Designing a minibinder against a DUF3757 domain-containing protein

The binder covers a stretch of beta strands and adjoining loops on its target, a DUF3757 domain-containing protein. This surface mixes charged side chains with methionine, valine and tyrosine. The binder is a helical miniprotein of 93 residues.

Target sequence: MKIEFPAKAAILLSGMLALTAAQAKDPVHSCPVKSTIKQMQKSDGRIEYQAKDSGATWHGESMRGNLSDLAGVRFLEAYLIEGDTRAVCDYVNEAVGIRMSLKLKSPAVPITGWKAEKQPGNGAAYPRCTNEPQDCKFRASSELRVANKT

Starting binder: MSKKEIKEKLRPIVGSVPAGSEEFVKRYNKLSPKKKKKVEKKLFEFLYKLLDEFKKKGVKDENLIDALQEYIDENLEEVLEEMKKILEEVEEE

Folding the sequences together gives this model.
């Protein structure tokens, strides 16, 4: 049995592949869902938090804390700070707060979940997202470190 | 914005480790539990003083935390110096 594809279908498939390869943009990121966050207690008593997302690693570090803190917190909100070159995700309860951050190579481009940027003179003009963490989406490349000379 | 909401939003800020504070965190974690608690209290007091200054300048309650984030972002070196002063004060007790 011969499988024949119409010319339009072949063109569309080639166009989709070429568009994906030729038009690849910075990865889409979102705040870590709590269940994906891993904890490590450091020898000096700090708690380190990590979550992998789209080829980048969100990082957080609490000056003081317990391993049980992660289970007890809820997502509060996200910000784009430092001129939109750092994304932060805040998780809180009545006793503790945890901030996860991702340093970006260039300013983030909000996609979904973010409030319109406020103008200067009306307080801070930071993009903010208060939805679910997975809904706070933005496009950005994470910061690359120079392996040989820094 | 309620006093509870403000404190809730301050917790991640006080508890986190800003860029350039590695020495602070190392020294903070060598402190006794009593001194760690005192440093944390003084860090909250510093942030509340900033919020009071923003209010005096006319920043509305709903914008206070955003204004604080902008201040920290634009004045990171001054914030790190204040954190160091707080740490040194408590260490010398």
């Amino acid at each position: 049995m011969k499988i024949e594809f119409p010319a339009k279908a072949a063109i569309l498939l080639s166009g989709m592949l070429a568009l994906t390869a030729a038009q690849a943009k910075d990865p889409v990121h979102s705040c870590p869902v709590k269940s994906t966050i891993k904890q490590m207690q450091k020898s000096d008593g700090r708690i380190e938090y990590q979550a992998k997302d789209s080829g980048a690693t969100w990082h957080g570090e609490s000056m003081r804390g317990n391993l049980s803190d992660l289970a007890g917190v809820r997502f509060l909100e996200a910000y784009l700070i430092e001129g939109d070159t750092r994304a932060v995700c805040d998780y809180v309860n009545e006793a503790v707060g945890i901030r996860m951050s991702l340093k970006l190579k260039s300013p983030a481009v909000p996609i979904t979940g973010w409030k319109a940027e406020k103008q200067p003179g009306n307080g801070a003009a930071y993009p903010r997202c208060t939805n679910e963490p997975q809904d706070c989406k933005f496009r950005a490349s994470s910061e690359l470190r120079v392996a040989n000379k820094t | 914005m309620s006093k509870k909401e403000i404190k809730e939003k301050l917790r991640p800020i006080v508890g986190s480790v800003p860029a350039g504070s590695e020495e602070f965190v190392k020294r903070y974690n060598k402190l006794s539990p009593k001194k760690k608690k005192k440093v944390e209290k003084k860090l909250f007091e510093f942030l509340y003083k900033l919020l009071d200054e923003f209010k005096k300048k006319g920043v509305k309650d709903e914008n206070l935390i955003d204004a604080l984030q902008e201040y920290i972002d634009e004045n990171l070196e001054e914030v790190l110096e204040e954190m160091k002063k707080i740490l040194e004060e408590v260490e010398e007790e």

All structures and binding effects here are computed, not measured. Each variant mutates the binder and is compared with the baseline, the best design so far.

What does Q69D do in helix 4?

Result: It is predicted to be helpful and becomes the baseline. Q69 rests against target Y126 and hydrogen-bonds to it through its own backbone. D69 instead touches target I81 and forms a salt bridge with target R99. Pairing a negative side chain with that arginine probably explains the gain.

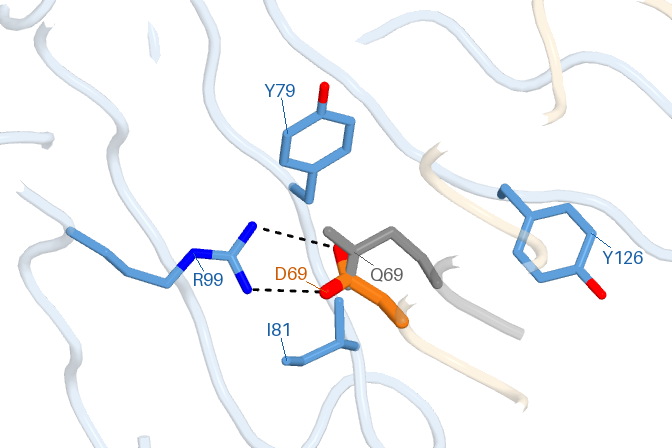
Q69D, with the old side chain in gray, the new one in orange, and target Y79, I81, R99 and Y126 in blue. Each close-up shows one of several predicted models, with close polar atoms joined by dashes; the discussion ignores those that don't recur across predictions.

How does L43F fare in helix 3?

Result: The mutation is predicted to be harmless but brings no gain, so L43 stays. The leucine only grazes target M63, and phenylalanine finds no lasting contact. The binder shifts, gaining contacts at its P18 and A19 while losing others at N63 and I65, changes that may cancel out.

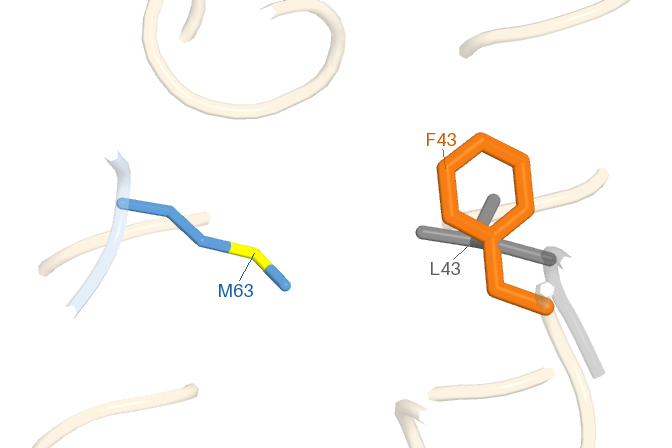
L43F beside target M63.

What happens with G15Y in helix 1 and N29Q in helix 2 together?

Result: The pair is predicted to be helpful, and both join the baseline. Y15 keeps glycine's backbone hydrogen bond with target M63, lies against target M63, V96 and G97, and hydrogen-bonds to the backbone of target A95. N29 bonds to the target backbone at D44, whereas the longer Q29 reaches it at G45 and M63. The binder also repositions. Either mutation could contribute, and this variant cannot separate them.

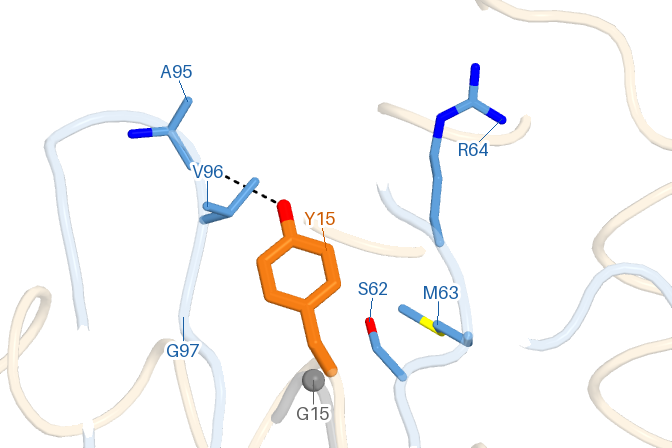
G15Y among target M63, R64, A95, V96 and G97.

What is the effect of V14L in helix 1?

Result: Leucine is predicted to be helpful and is carried forward. Both side chains merely brush target M63, so the contacts do not explain the improvement.

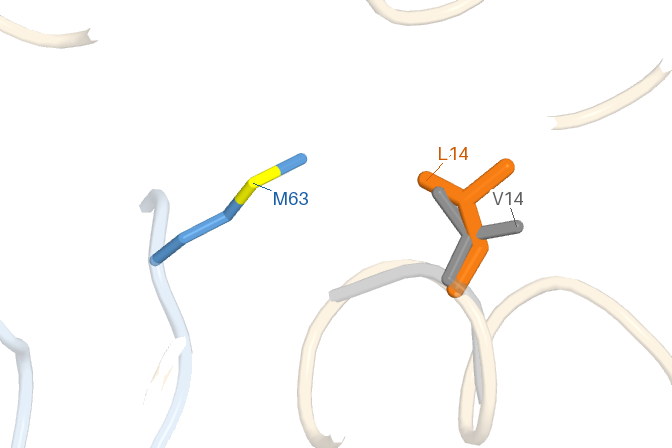
V14L near target M63.

What does S16V do in helix 1?

Result: It is predicted to be very harmful, and the baseline keeps S16. Serine lightly touches target E61 and R99, while valine presses against R99. Binder R11 also loses its hydrogen bond to the backbone of target N93, though it gains one at A95. A branched, nonpolar group may fit poorly beside these charged residues.

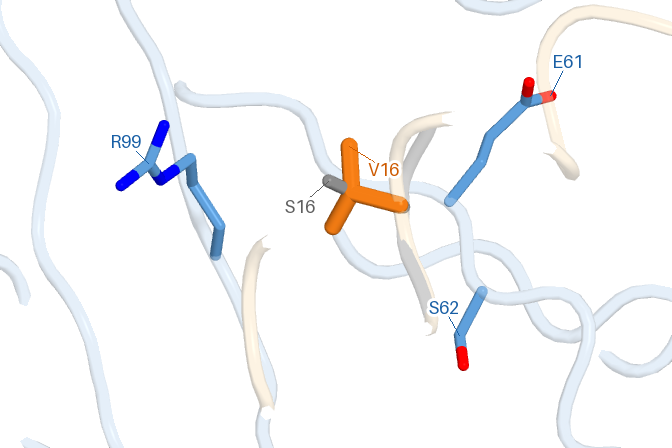
S16V with target E61, S62 and R99.

And if S16V is combined with P12V, also in helix 1?

Result: This variant is predicted to be harmful, though less so than S16V alone, and is dropped. P12 sits on target D90, V92 and G97. V12 exchanges the V92 contact for target R99, which V16 also touches. Two valines may crowd the arginine, but the contacts leave the milder penalty unexplained.

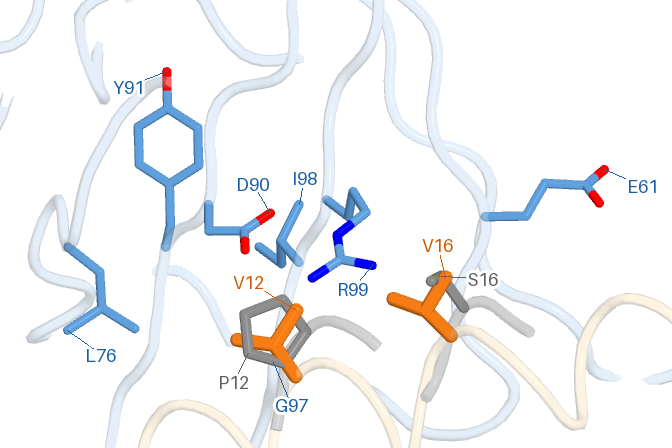
P12V and S16V with target E61, D90, G97 and R99.

What about N63D, in a binder loop?

Result: The prediction is neutral, and the baseline stands. Asparagine skims target E117 and R128, and aspartate skims target G123, A124 and A125, so the new charge finds no firm partner. The backbone hydrogen bond from binder E62 to target R128 disappears at no evident cost.

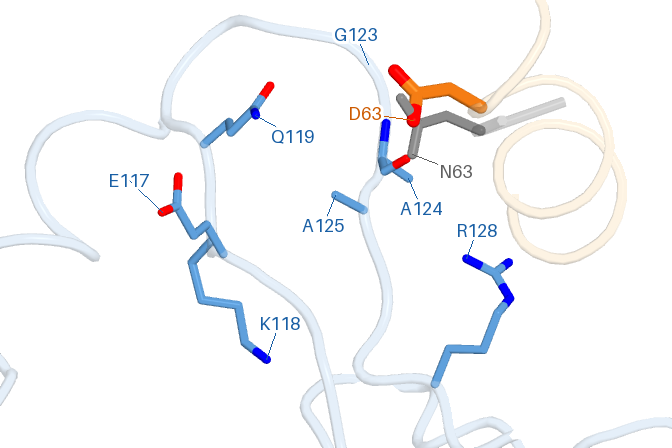
N63D near target E117, G123, A124, A125 and R128.

How does I65V fare in helix 4?

Result: Shortening this side chain is predicted to be harmless, with no benefit to carry forward. Isoleucine has only a glancing contact with target Y79, and valine has no consistent one, suggesting that this contact contributes little.

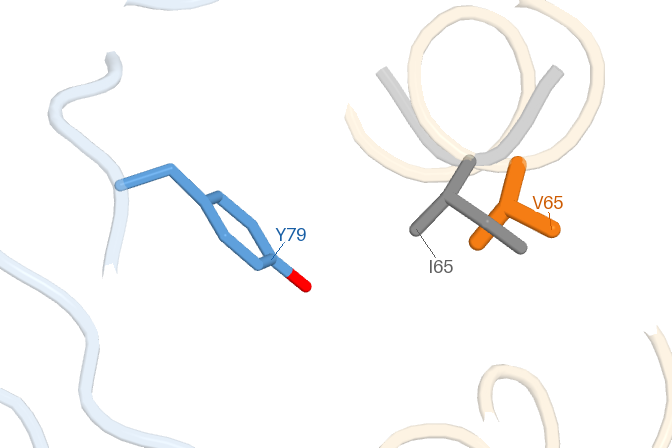
I65V beside target Y79.

What does Y28W do in helix 2?

Result: It is predicted to make no real difference, so Y28 remains. Both rings lie against target M63, and tryptophan also reaches target R64. Meanwhile binder V25 loses contact with target M63, and binder K26 with target D44, perhaps offsetting the larger ring's reach.

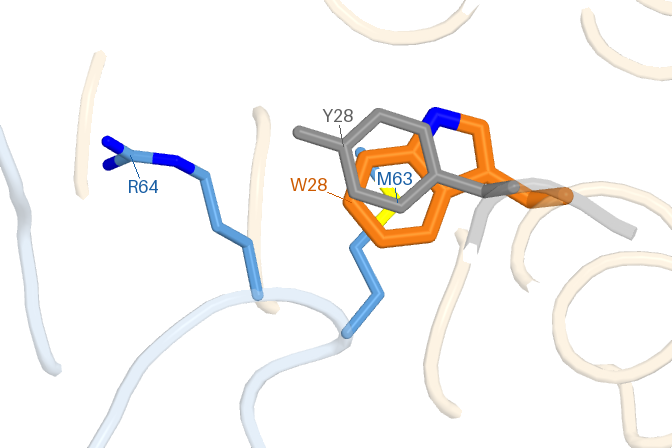
Y28W with target M63 and R64.

What does P12V do on its own?

Result: It is predicted to be harmful, and proline stays. Valine retains the contacts with target D90, V92 and G97 and adds R99, but binder R11 loses its hydrogen bond to the backbone of target E94. Proline's compact ring and constrained backbone may seat this part of helix 1 better.

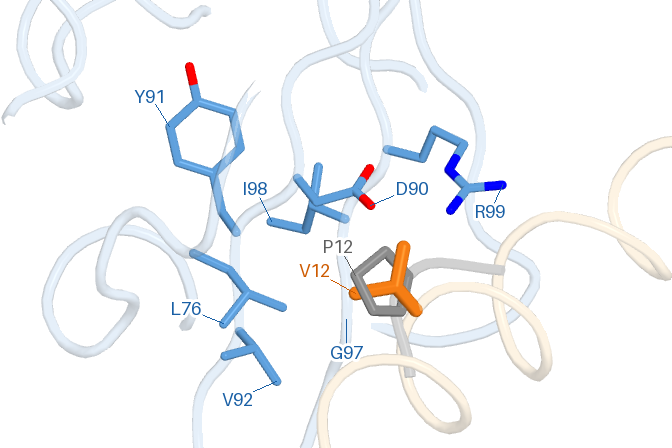
P12V against target D90, V92, G97 and R99.

What if P12V is paired with Y15F?

Result: Together they are predicted to be harmful, and neither is kept. V12 touches target D90, G97 and R99 but leaves V92. F15 preserves tyrosine's backbone bond and its packing against target M63, R64 and V96. Lacking the hydroxyl, it loses the baseline's hydrogen bonds to target R64 and A95. Since P12V alone is also predicted to be harmful, the hydroxyl's value remains uncertain.

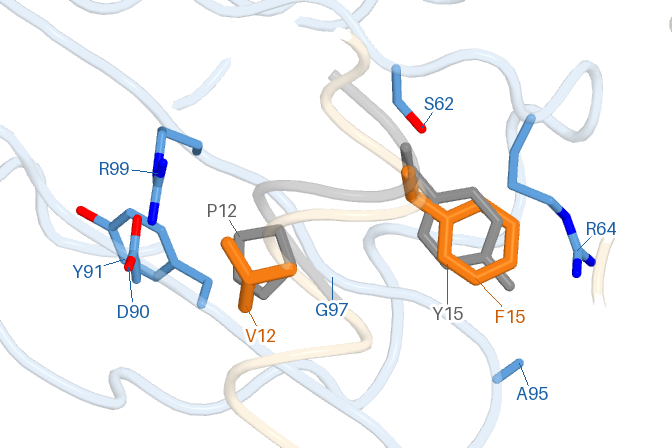
Y15F and P12V with target R64, D90, A95, G97 and R99.

What is the effect of I13A in helix 1?

Result: Alanine is predicted to be harmful and is not adopted. Either residue scarcely reaches target R99, so direct contacts offer no explanation. Isoleucine may instead support the binder's own fold.

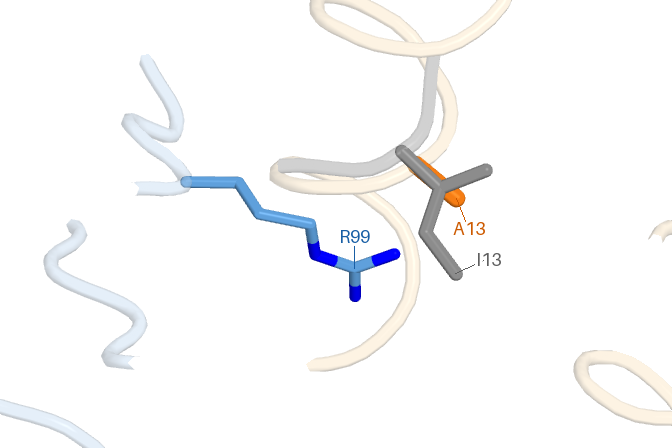
I13A near target R99.

How does P12W fare?

Result: The predicted effect is very harmful, leaving the baseline unchanged. The variant cannot be placed reliably on the target, so its contacts are unknown. Tryptophan is plausibly too bulky for the spot that proline occupies over target D90, V92 and G97.

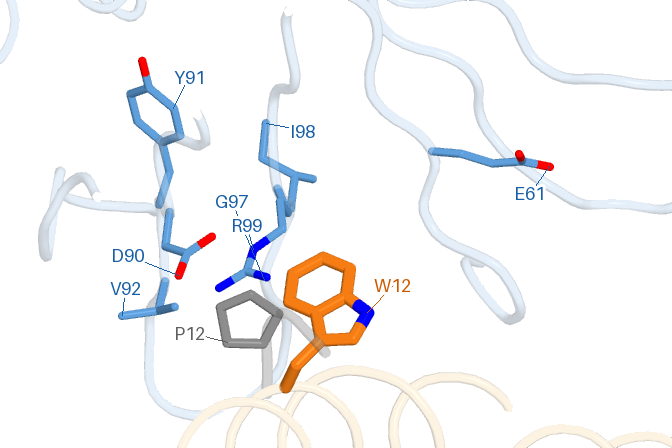
P12W with target D90, V92, G97 and R99.

What about K4R in helix 1?

Result: This swap is predicted to be harmless but no better, so K4 stays. Lysine forms a salt bridge with target E94, whereas arginine settles on no partner. That bridge therefore seems dispensable.

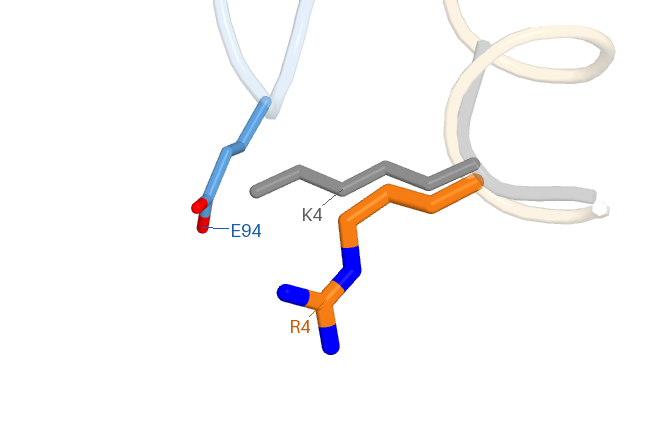
K4R beside target E94.

What does E8W do in helix 1?

Result: It is predicted to be harmful, and E8 is retained. Glutamate forms a salt bridge with target R74 and rests on target V92. Tryptophan only brushes these residues and their neighbors, apparently giving up a charge pair without gaining a snug fit.

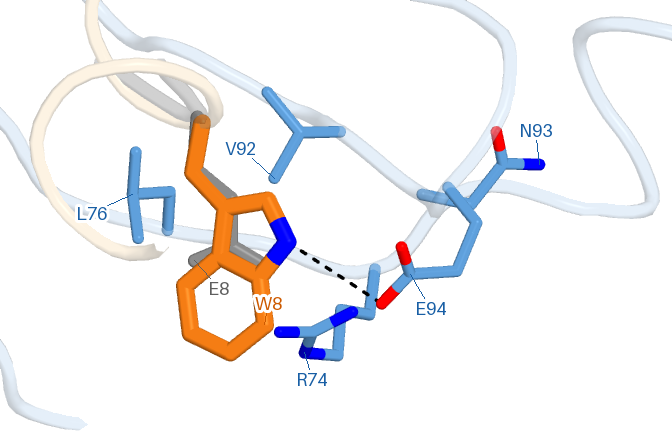
E8W among target R74, L76, V92, N93 and E94.

What happens when D69K reverses a charge in helix 4?

Result: The reversal is predicted to be harmful, so D69 stays. Lysine loses the salt bridge with target R99, forms one with target E77 and lies against target Y79 and Y126. It also brings its positive charge close to target R128. Together with Q69D, this suggests that the nearby arginines favor an acidic residue.

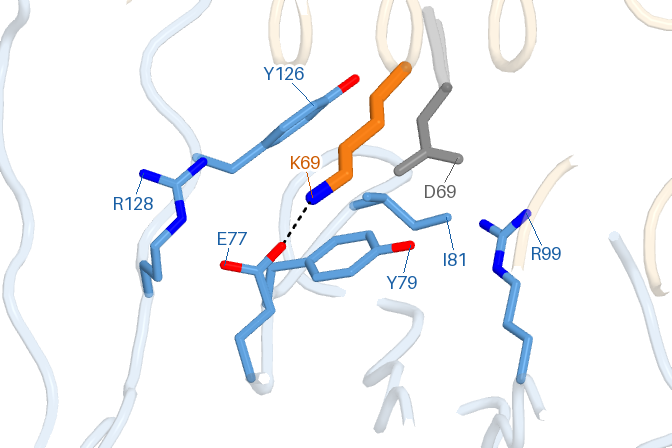
D69K with target E77, Y79, R99, Y126 and R128.

How does Q29F fare in helix 2?

Result: Phenylalanine is predicted to be very harmful and is dropped. Q29 hydrogen-bonds to the target backbone at G45 and M63. The ring cannot make those bonds and hardly meets M63. The binder shifts, and its K26 leaves target D44. The glutamine amide probably helps anchor helix 2.

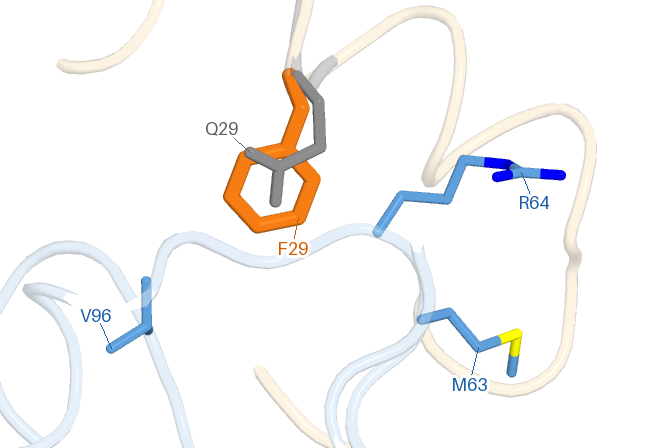
Q29F near target M63, R64 and V96, with the old binder laid onto the new pose.

The best design overall carries V14L, G15Y, N29Q and Q69D, and is predicted to bind far better than the starting binder.

Final binder: MSKKEIKEKLRPILYSVPAGSEEFVKRYQKLSPKKKKKVEKKLFEFLYKLLDEFKKKGVKDENLIDALDEYIDENLEEVLEEMKKILEEVEEE

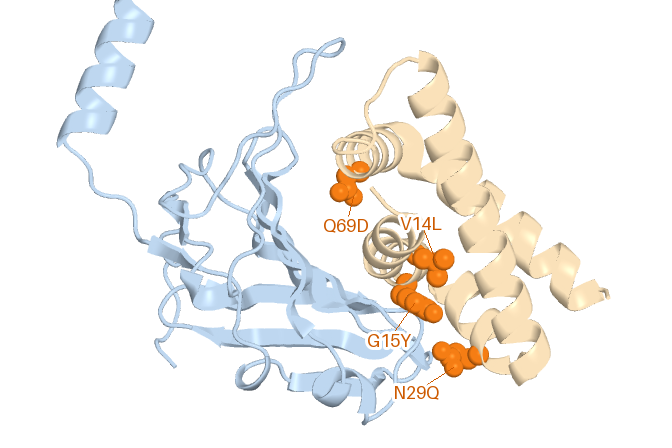
The final complex, with the target in pale blue, the binder in pale orange and the side chains that differ from the start as orange spheres.

What does this target want from a binder?

The predictions favor surrounding target M63 with nonpolar and aromatic side chains, here binder Y15, P18, F24, V25, Y28 and L43. They also favor hydrogen bonds to the target backbone, supplied by binder R11, Y15 and Q29, although the gain from Y15 and Q29 is seen only as a pair. Acidic residues suit the target's arginines. Variants support binder E8 facing target R74 and binder D69 facing target R99, while binder E40 and D66 make untested modelled bridges to target R64 and R128.

In helix 1, the predictions prefer proline at 12, a small polar serine at 16, and the larger aliphatic residues I13 and L14, though these two have little target contact. They disfavor valine at 12 or 16, tryptophan at 8 or 12, alanine at 13, phenylalanine at 29 and lysine at 69. Binder positions 4, 28, 43, 63 and 65 tolerate the mutations tried, without predicted gain.